The target is a (2Fe-2S)-binding protein from Alphaproteobacteria, possibly a single domain of it: MSHTVVVQPSGISFEADSGETVMAAARRAGIKWPTVCGGHGECAVCFVELVDDDGLQPLTNPEKTVLGRSTNRPRHGGVLRMACQLRVDHDLEVWRIGIRPPKV

The starting design is a 73-residue minibinder: PEDWDELIEIILEDVDDPEEALQMFRGAVDYAKRRREFREEARRLGRVIRRKMGRKMSGEQRKELERLMKELQ

Predicted complex (target, then binder):
């Protein structure tokens, strides 16, 4: 079973298998996702914001640690998650600048 | 060179708001403080942000940029 992740404000979308992280699904679709830790849950560079946070999986332990010490704040009134940690189990809309379509 | 080079390209090509650049830089500095082998890459990222966006930054944003740069020393 797959779900759609839409990235705003760009409007780029991609499919994620149930249980796949946002970052893993983006990479499988050929999308470069900003990170400096390679998606290992050690940095907050990959963050996304979700305005509709109903039904989200709980924060992972890496998210509790890394986001807990971050001074970044949501800009759209939502919640911050790490794309390398957030597992997709329903259609998601996430806010993140710097996401580009895959090259042809 | 990989992830850091890609982040620099994103900053140069897609990021015009200094606050969004600083959000990413804070995360990168936090990581480089814990992984000292990446301090030079983090410094390079900070120099790119300064060069591209320094004129557009508020006084508070400039202070934040320079504080983060000092943490890498």
């Amino acid at each position: 079973m797959s779900h759609t992740v839409v990235v705003q404000p760009s409007g780029i979308s991609f499919e994620a298998d149930s249980g796949e992280t946002v970052m893993a699904a983006a990479r499988r679709a050929g999308i470069k996702w900003p990170t400096v830790c390679g998606g290992h849950g050690e940095c907050a560079v990959c963050f996304v914001e979700l305005v509709d946070d109903d039904g989200l999986q709980p924060l992972t332990n890496p998210e509790k640690t890394v986001l807990g010490r971050s001074t970044n704040r949501p800009r759209h009134g939502g919640v911050l998650r790490m794309a390398c940690q957030l597992r997709v189990d329903h259609d998601l809309e996430v806010w993140r600048i710097g996401i580009r379509p895959p090259k042809v | 060179p990989e992830d850091w080079d890609e982040l620099i390209e994103i900053i140069l090509e897609d990021v015009d708001d200094p606050e969004e650049a600083l959000q990413m830089f804070r995360g990168a500095v936090d990581y480089a403080k814990r992984r000292r082998e990446f301090r030079e890459e983090a410094r390079r990222l900070g120099r790119v942000i300064r060069r591209k966006m320094g004129r557009k930054m508020s006084g508070e944003q400039r202070k934040e940029l320079e504080r983060l740069m000092k943490e890498l020393q």

The site combines nonpolar side chains, including the target's V36, V45 and F47, with loops bearing charged residues such as E42, R75 and R100. The binder's first helix runs from the target's V36 to R100, and the loop after it reaches R75. Its second helix passes the target's F47 and N72 on the way to C37, E42 and C43. Every swap is made in the binder. All structures and binding effects described here come from computation, not from measurement.

With E20D, predicted affinity rises sharply. In the binder's second helix, aspartate does what glutamate did, forming a salt bridge with the target's R75 and packing against I97. The differences lie nearby: the binder's Q23 now touches R75 and its M24 reaches F47, while the more distant D3 loses a hydrogen bond to the target's G38 backbone. An acid shorter by one methylene may let the helix settle more snugly, although the contacts at position 20 do not explain so large a gain. This variant becomes the current lead.

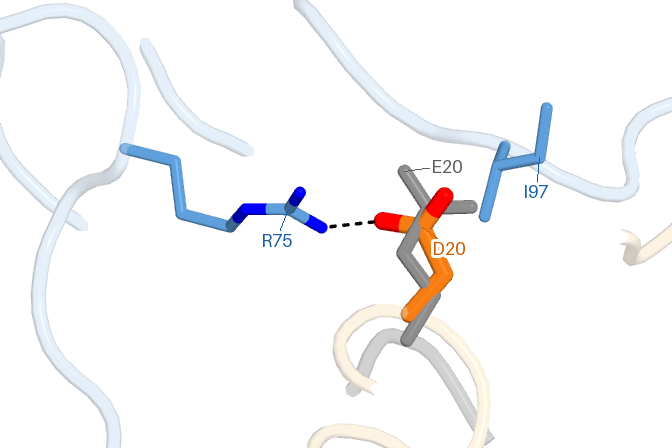
E20D beside the target's R75 and I97, with the old side chain in gray, the new one in orange and target residues in blue. Throughout, dashed lines are the polar contacts of just the one model drawn; only those that persist from model to model count as bonds in the text.

E19K makes predicted affinity fall. Lysine lies against the target's R75 as glutamate did, but the binder's Q23 loses its contact with R75 and its hydrogen bond to the R73 backbone. A positive charge beside the arginine plausibly unsettles this corner, so E19 stays.

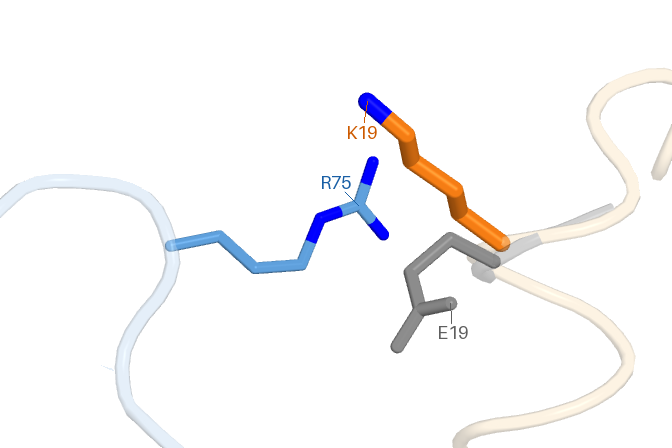
E19K next to the target's R75.

E13D leaves predicted affinity about the same. The shorter acid, in the first helix, gives up packing against the target's R100 but keeps the salt bridge. That packing seems to matter little, and the swap is not adopted.

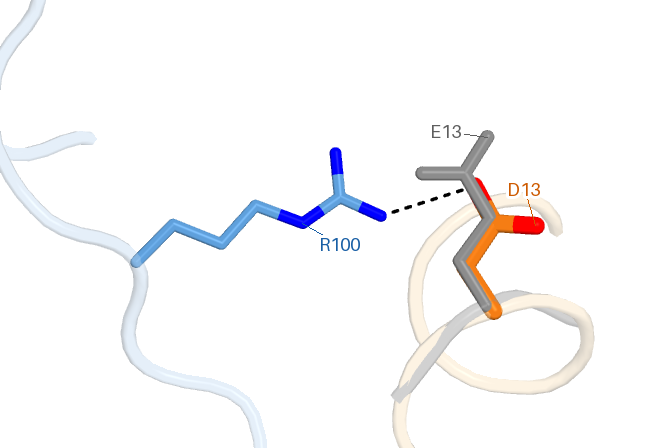
E13D with the target's R100.

Predicted affinity rises with Q23M. Glutamine in the second helix rested against the target's F47, N72 and R75, and methionine keeps those contacts along with the main-chain hydrogen bond to N72. The hydrogen bond to the R73 backbone disappears. A flexible, nonpolar side chain probably suits the phenylalanine ring and the hydrocarbon stem of the arginine, and it costs less than an amide to remove from water. The current lead now carries E20D+Q23M.

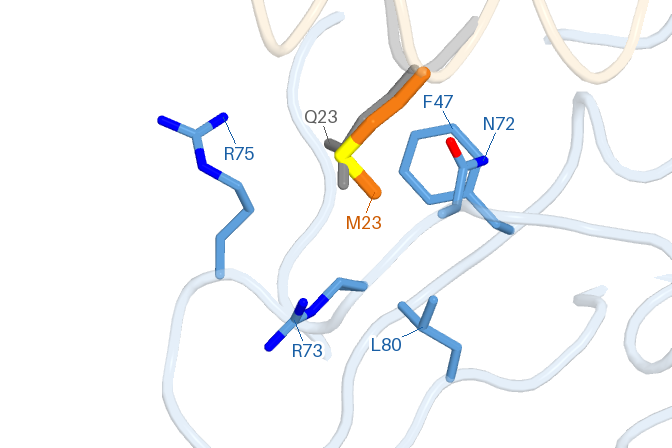
Q23M among the target's F47, N72, R73, R75 and L80.

For I10V, predicted affinity hardly moves. Isoleucine in the first helix touches the target's P34 and G98, whereas valine reaches only G98. The proline contact appears dispensable, but trimming it brings no benefit, and I10 remains.

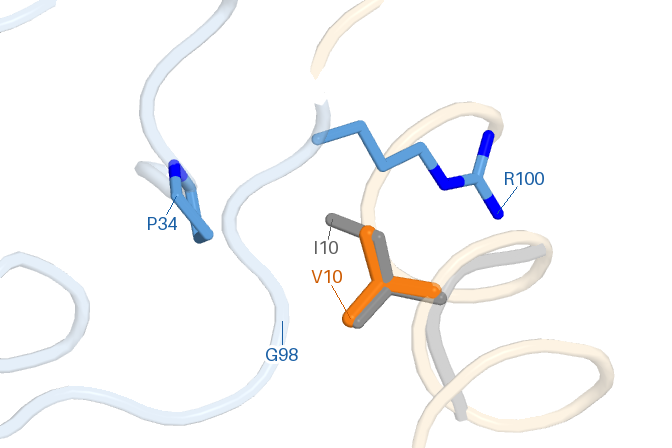
I10V near the target's P34, G98 and R100.

M23V sends predicted affinity steeply down. Valine still meets the target's F47 and N72 and preserves the main-chain hydrogen bond, but it falls short of R75, and the binder's neighboring M24 loses F47. Nonpolar character alone is evidently insufficient. A short side chain branched at its first carbon probably fills this space poorly, and it is also less comfortable in a helix.

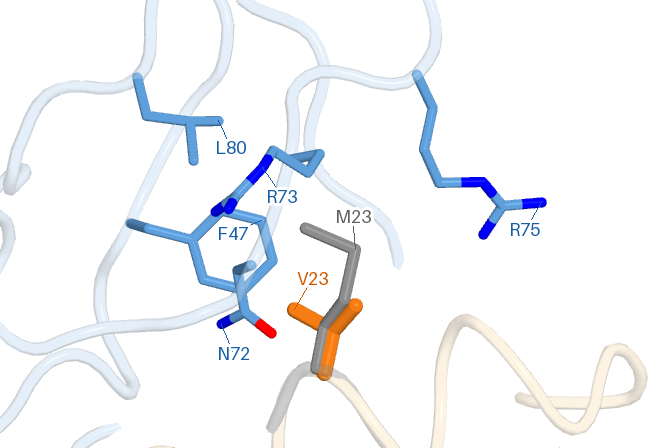
M23V with the target's F47, N72, R73, R75 and L80.

Predicted affinity also falls sharply with M23E. Glutamate keeps methionine's contacts and even adds a salt bridge with the target's R75. However, the binder's D17 loses its own bridge to that arginine, and M24 again parts from F47. The new ion pair thus seems merely to replace an old one, while a charge pressed against an aromatic ring may be costly to strip of water. The current lead keeps M23.

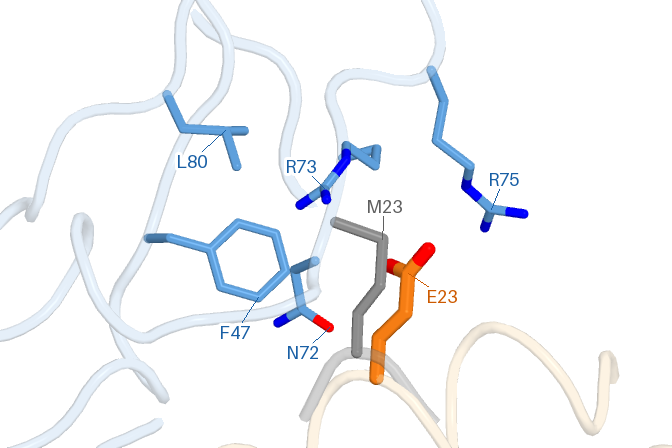
M23E amid the target's F47, N72, R73, R75 and L80.

G27L brings a rise in predicted affinity. Glycine, having no side chain, only grazed the target's C43, A44 and V45. Leucine extends from the second helix to pack against A44, V45 and F47. The likely gain comes from filling a gap over nonpolar surface, perhaps helped by leucine's stronger tendency to form a helix. The current lead becomes E20D+Q23M+G27L.

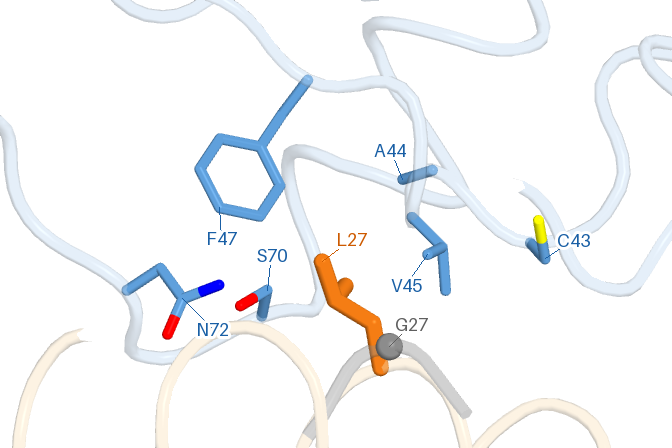
G27L facing the target's C43, A44, V45, F47, S70 and N72.

E13R produces no appreciable change in predicted affinity. The salt bridge with the target's R100 gives way to packing between two like-charged arginines. Tolerance of a full charge reversal suggests that this ion pair contributes little, perhaps because water screens it. The current lead is unchanged.

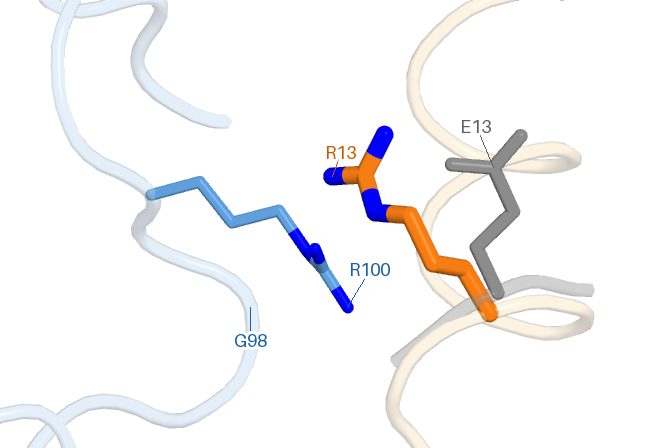
E13R alongside the target's G98 and R100.

Predicted affinity holds steady with D17L. Aspartate in the loop between the helices formed a salt bridge with the target's R75, which leucine scarcely reaches. The binder's D20 still pairs with that arginine and may be partner enough. D17 is retained.

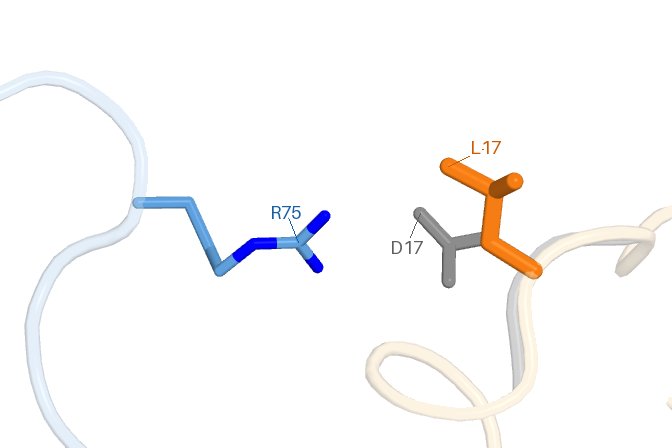
D17L close to the target's R75.

With M23K, predicted affinity falls. Lysine keeps the packing and main-chain hydrogen bond at the target's N72 but loses F47 and R75, and the binder's E19 also comes away from R75. Lysine has the length, yet its charged tip probably avoids both the ring and the arginine. Methionine stays, its advantage seemingly a combination of reach and nonpolar character.

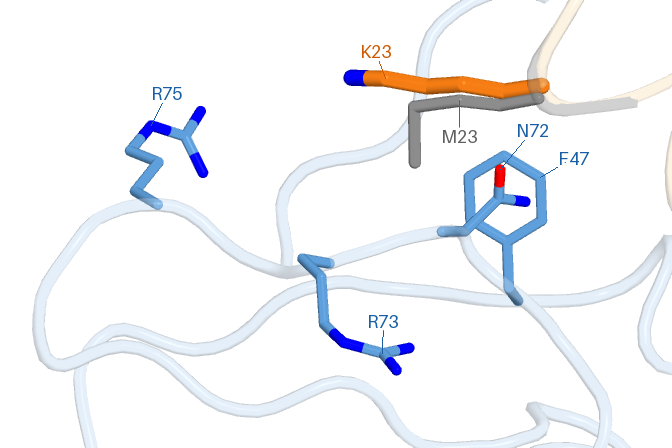
M23K with the target's F47, N72, R73 and R75.

D14N leaves predicted affinity essentially level. Asparagine in the first helix still packs on the target's R100, but it loses the salt bridge and the contact with G98. The binder's E6 and E9 now pair with R100, which may make up the difference. The swap is not carried forward.

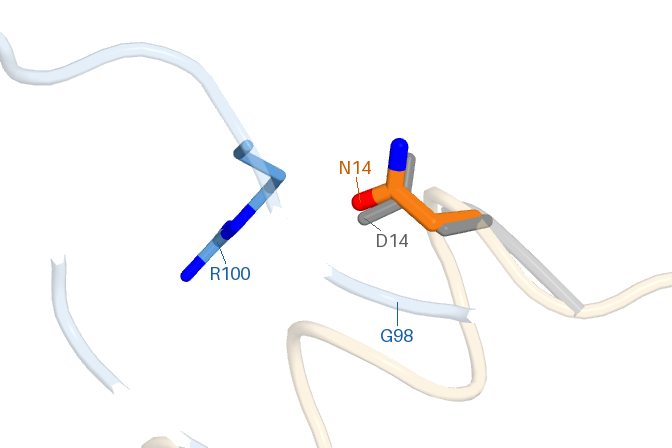
D14N beside the target's G98 and R100.

When E19K is made in the current lead, predicted affinity falls once more. Lysine packs against the target's R75 as glutamate does, but it brings two positive charges close together. The same result in two backgrounds supports the inference that a cation is unwelcome here, and E19 is kept.

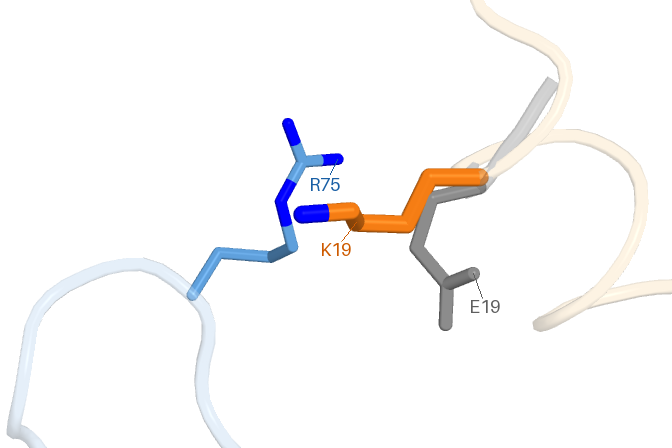
E19K alongside the target's R75.

E13L makes little difference to predicted affinity. Leucine forfeits the salt bridge and has only a glancing contact with the target's R100. As with the charge reversal, losing this ion pair seems to cost almost nothing, and E13 stays.

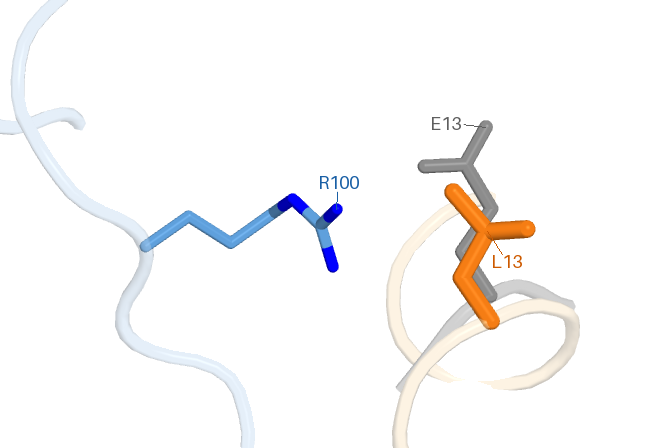
E13L near the target's R100.

Predicted affinity falls for Y31R. Tyrosine, in the second helix, lies across the target's V36, C37, E42 and C43. Arginine keeps the packing on V36 and C37, and adds a hydrogen bond to the V36 backbone and a salt bridge with E42. It no longer packs on E42 or C43, and the binder's R34 loses its hydrogen bond to the E42 backbone. The new polar links apparently cannot replace a broad ring covering this loop, so the swap is set aside.

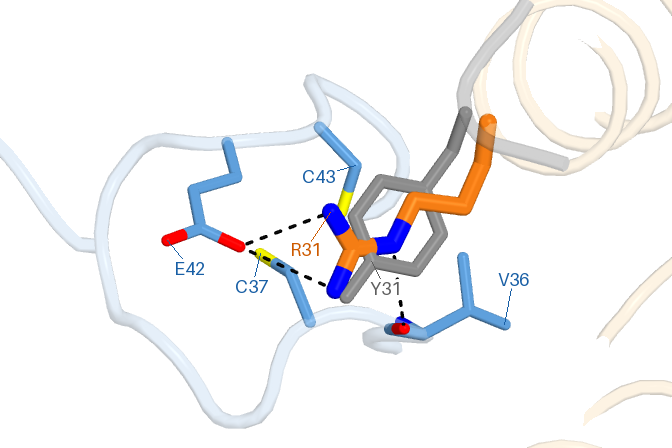
Y31R against the target's V36, C37, E42 and C43.

With E13I, predicted affinity is virtually unchanged. Isoleucine, like leucine, loses the salt bridge and only brushes the target's R100. Acidic, basic and nonpolar residues all fare alike at this position, and the current lead keeps its glutamate.

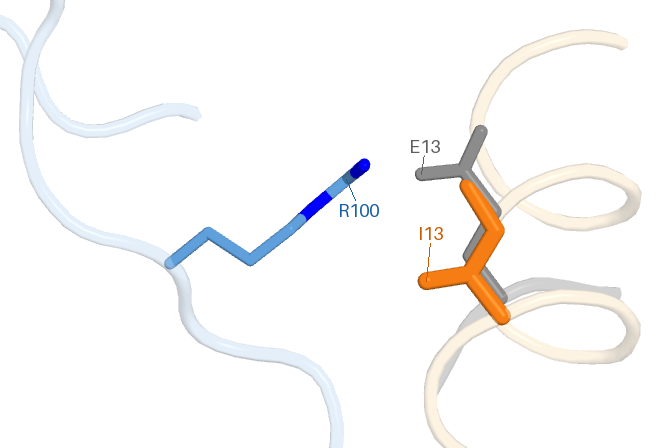
E13I next to the target's R100.

D14I has no clear effect on predicted affinity. Isoleucine preserves the packing on the target's G98 and R100 without the salt bridge, and the binder's E6 and E9 again pair with R100. That flexible arginine seems able to use whichever acid is within reach. D14 remains in place.

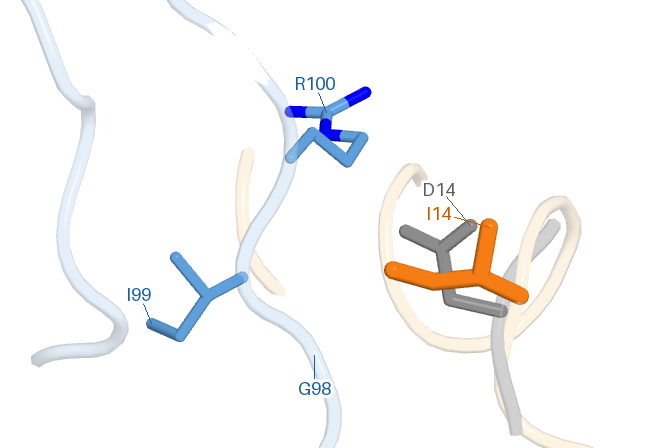
D14I with the target's G98, I99 and R100.

Y31I causes predicted affinity to fall. Isoleucine keeps tyrosine's contacts with the target's E42 and C43 but loses V36 and C37, the very side that arginine held. Each replacement packs on only part of the loop, which suggests that tyrosine's value lies in spanning both sides. The current lead retains Y31.

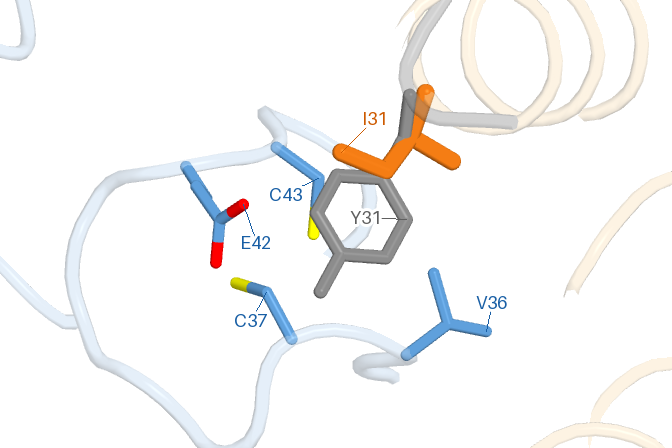
Y31I among the target's V36, C37, E42 and C43.

The best design overall is E20D+Q23M+G27L, with a confidently modelled interface and a predicted affinity far above that of the start. Its sequence is: PEDWDELIEIILEDVDDPEDALMMFRLAVDYAKRRREFREEARRLGRVIRRKMGRKMSGEQRKELERLMKELQ

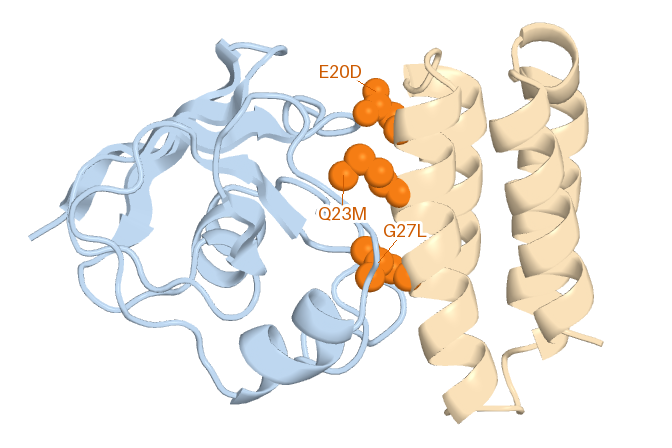
The whole final complex, with the target in pale blue, the binder in pale orange and the side chains that differ from the start as orange spheres.

The predictions favor a binder whose second helix fits closely against the target. Position 20 does best with the short acid aspartate, paired with the target's R75. Position 23 favors a long, flexible, nonpolar side chain such as methionine, lying against F47, N72 and R75. Position 27 favors leucine over glycine, covering A44, V45 and F47, and position 31 favors tyrosine, whose ring spans the loop from V36 to C43.

The predictions argue against lysine at binder position 19, a charged or short branched residue at 23, and trading the ring at 31 for arginine or isoleucine. Positions 10, 13, 14 and 17 tolerate the swaps tried, each on its own, without improving. On this target, well-fitted packing around F47 and over the C37 loop appears to count for more than an extra salt bridge.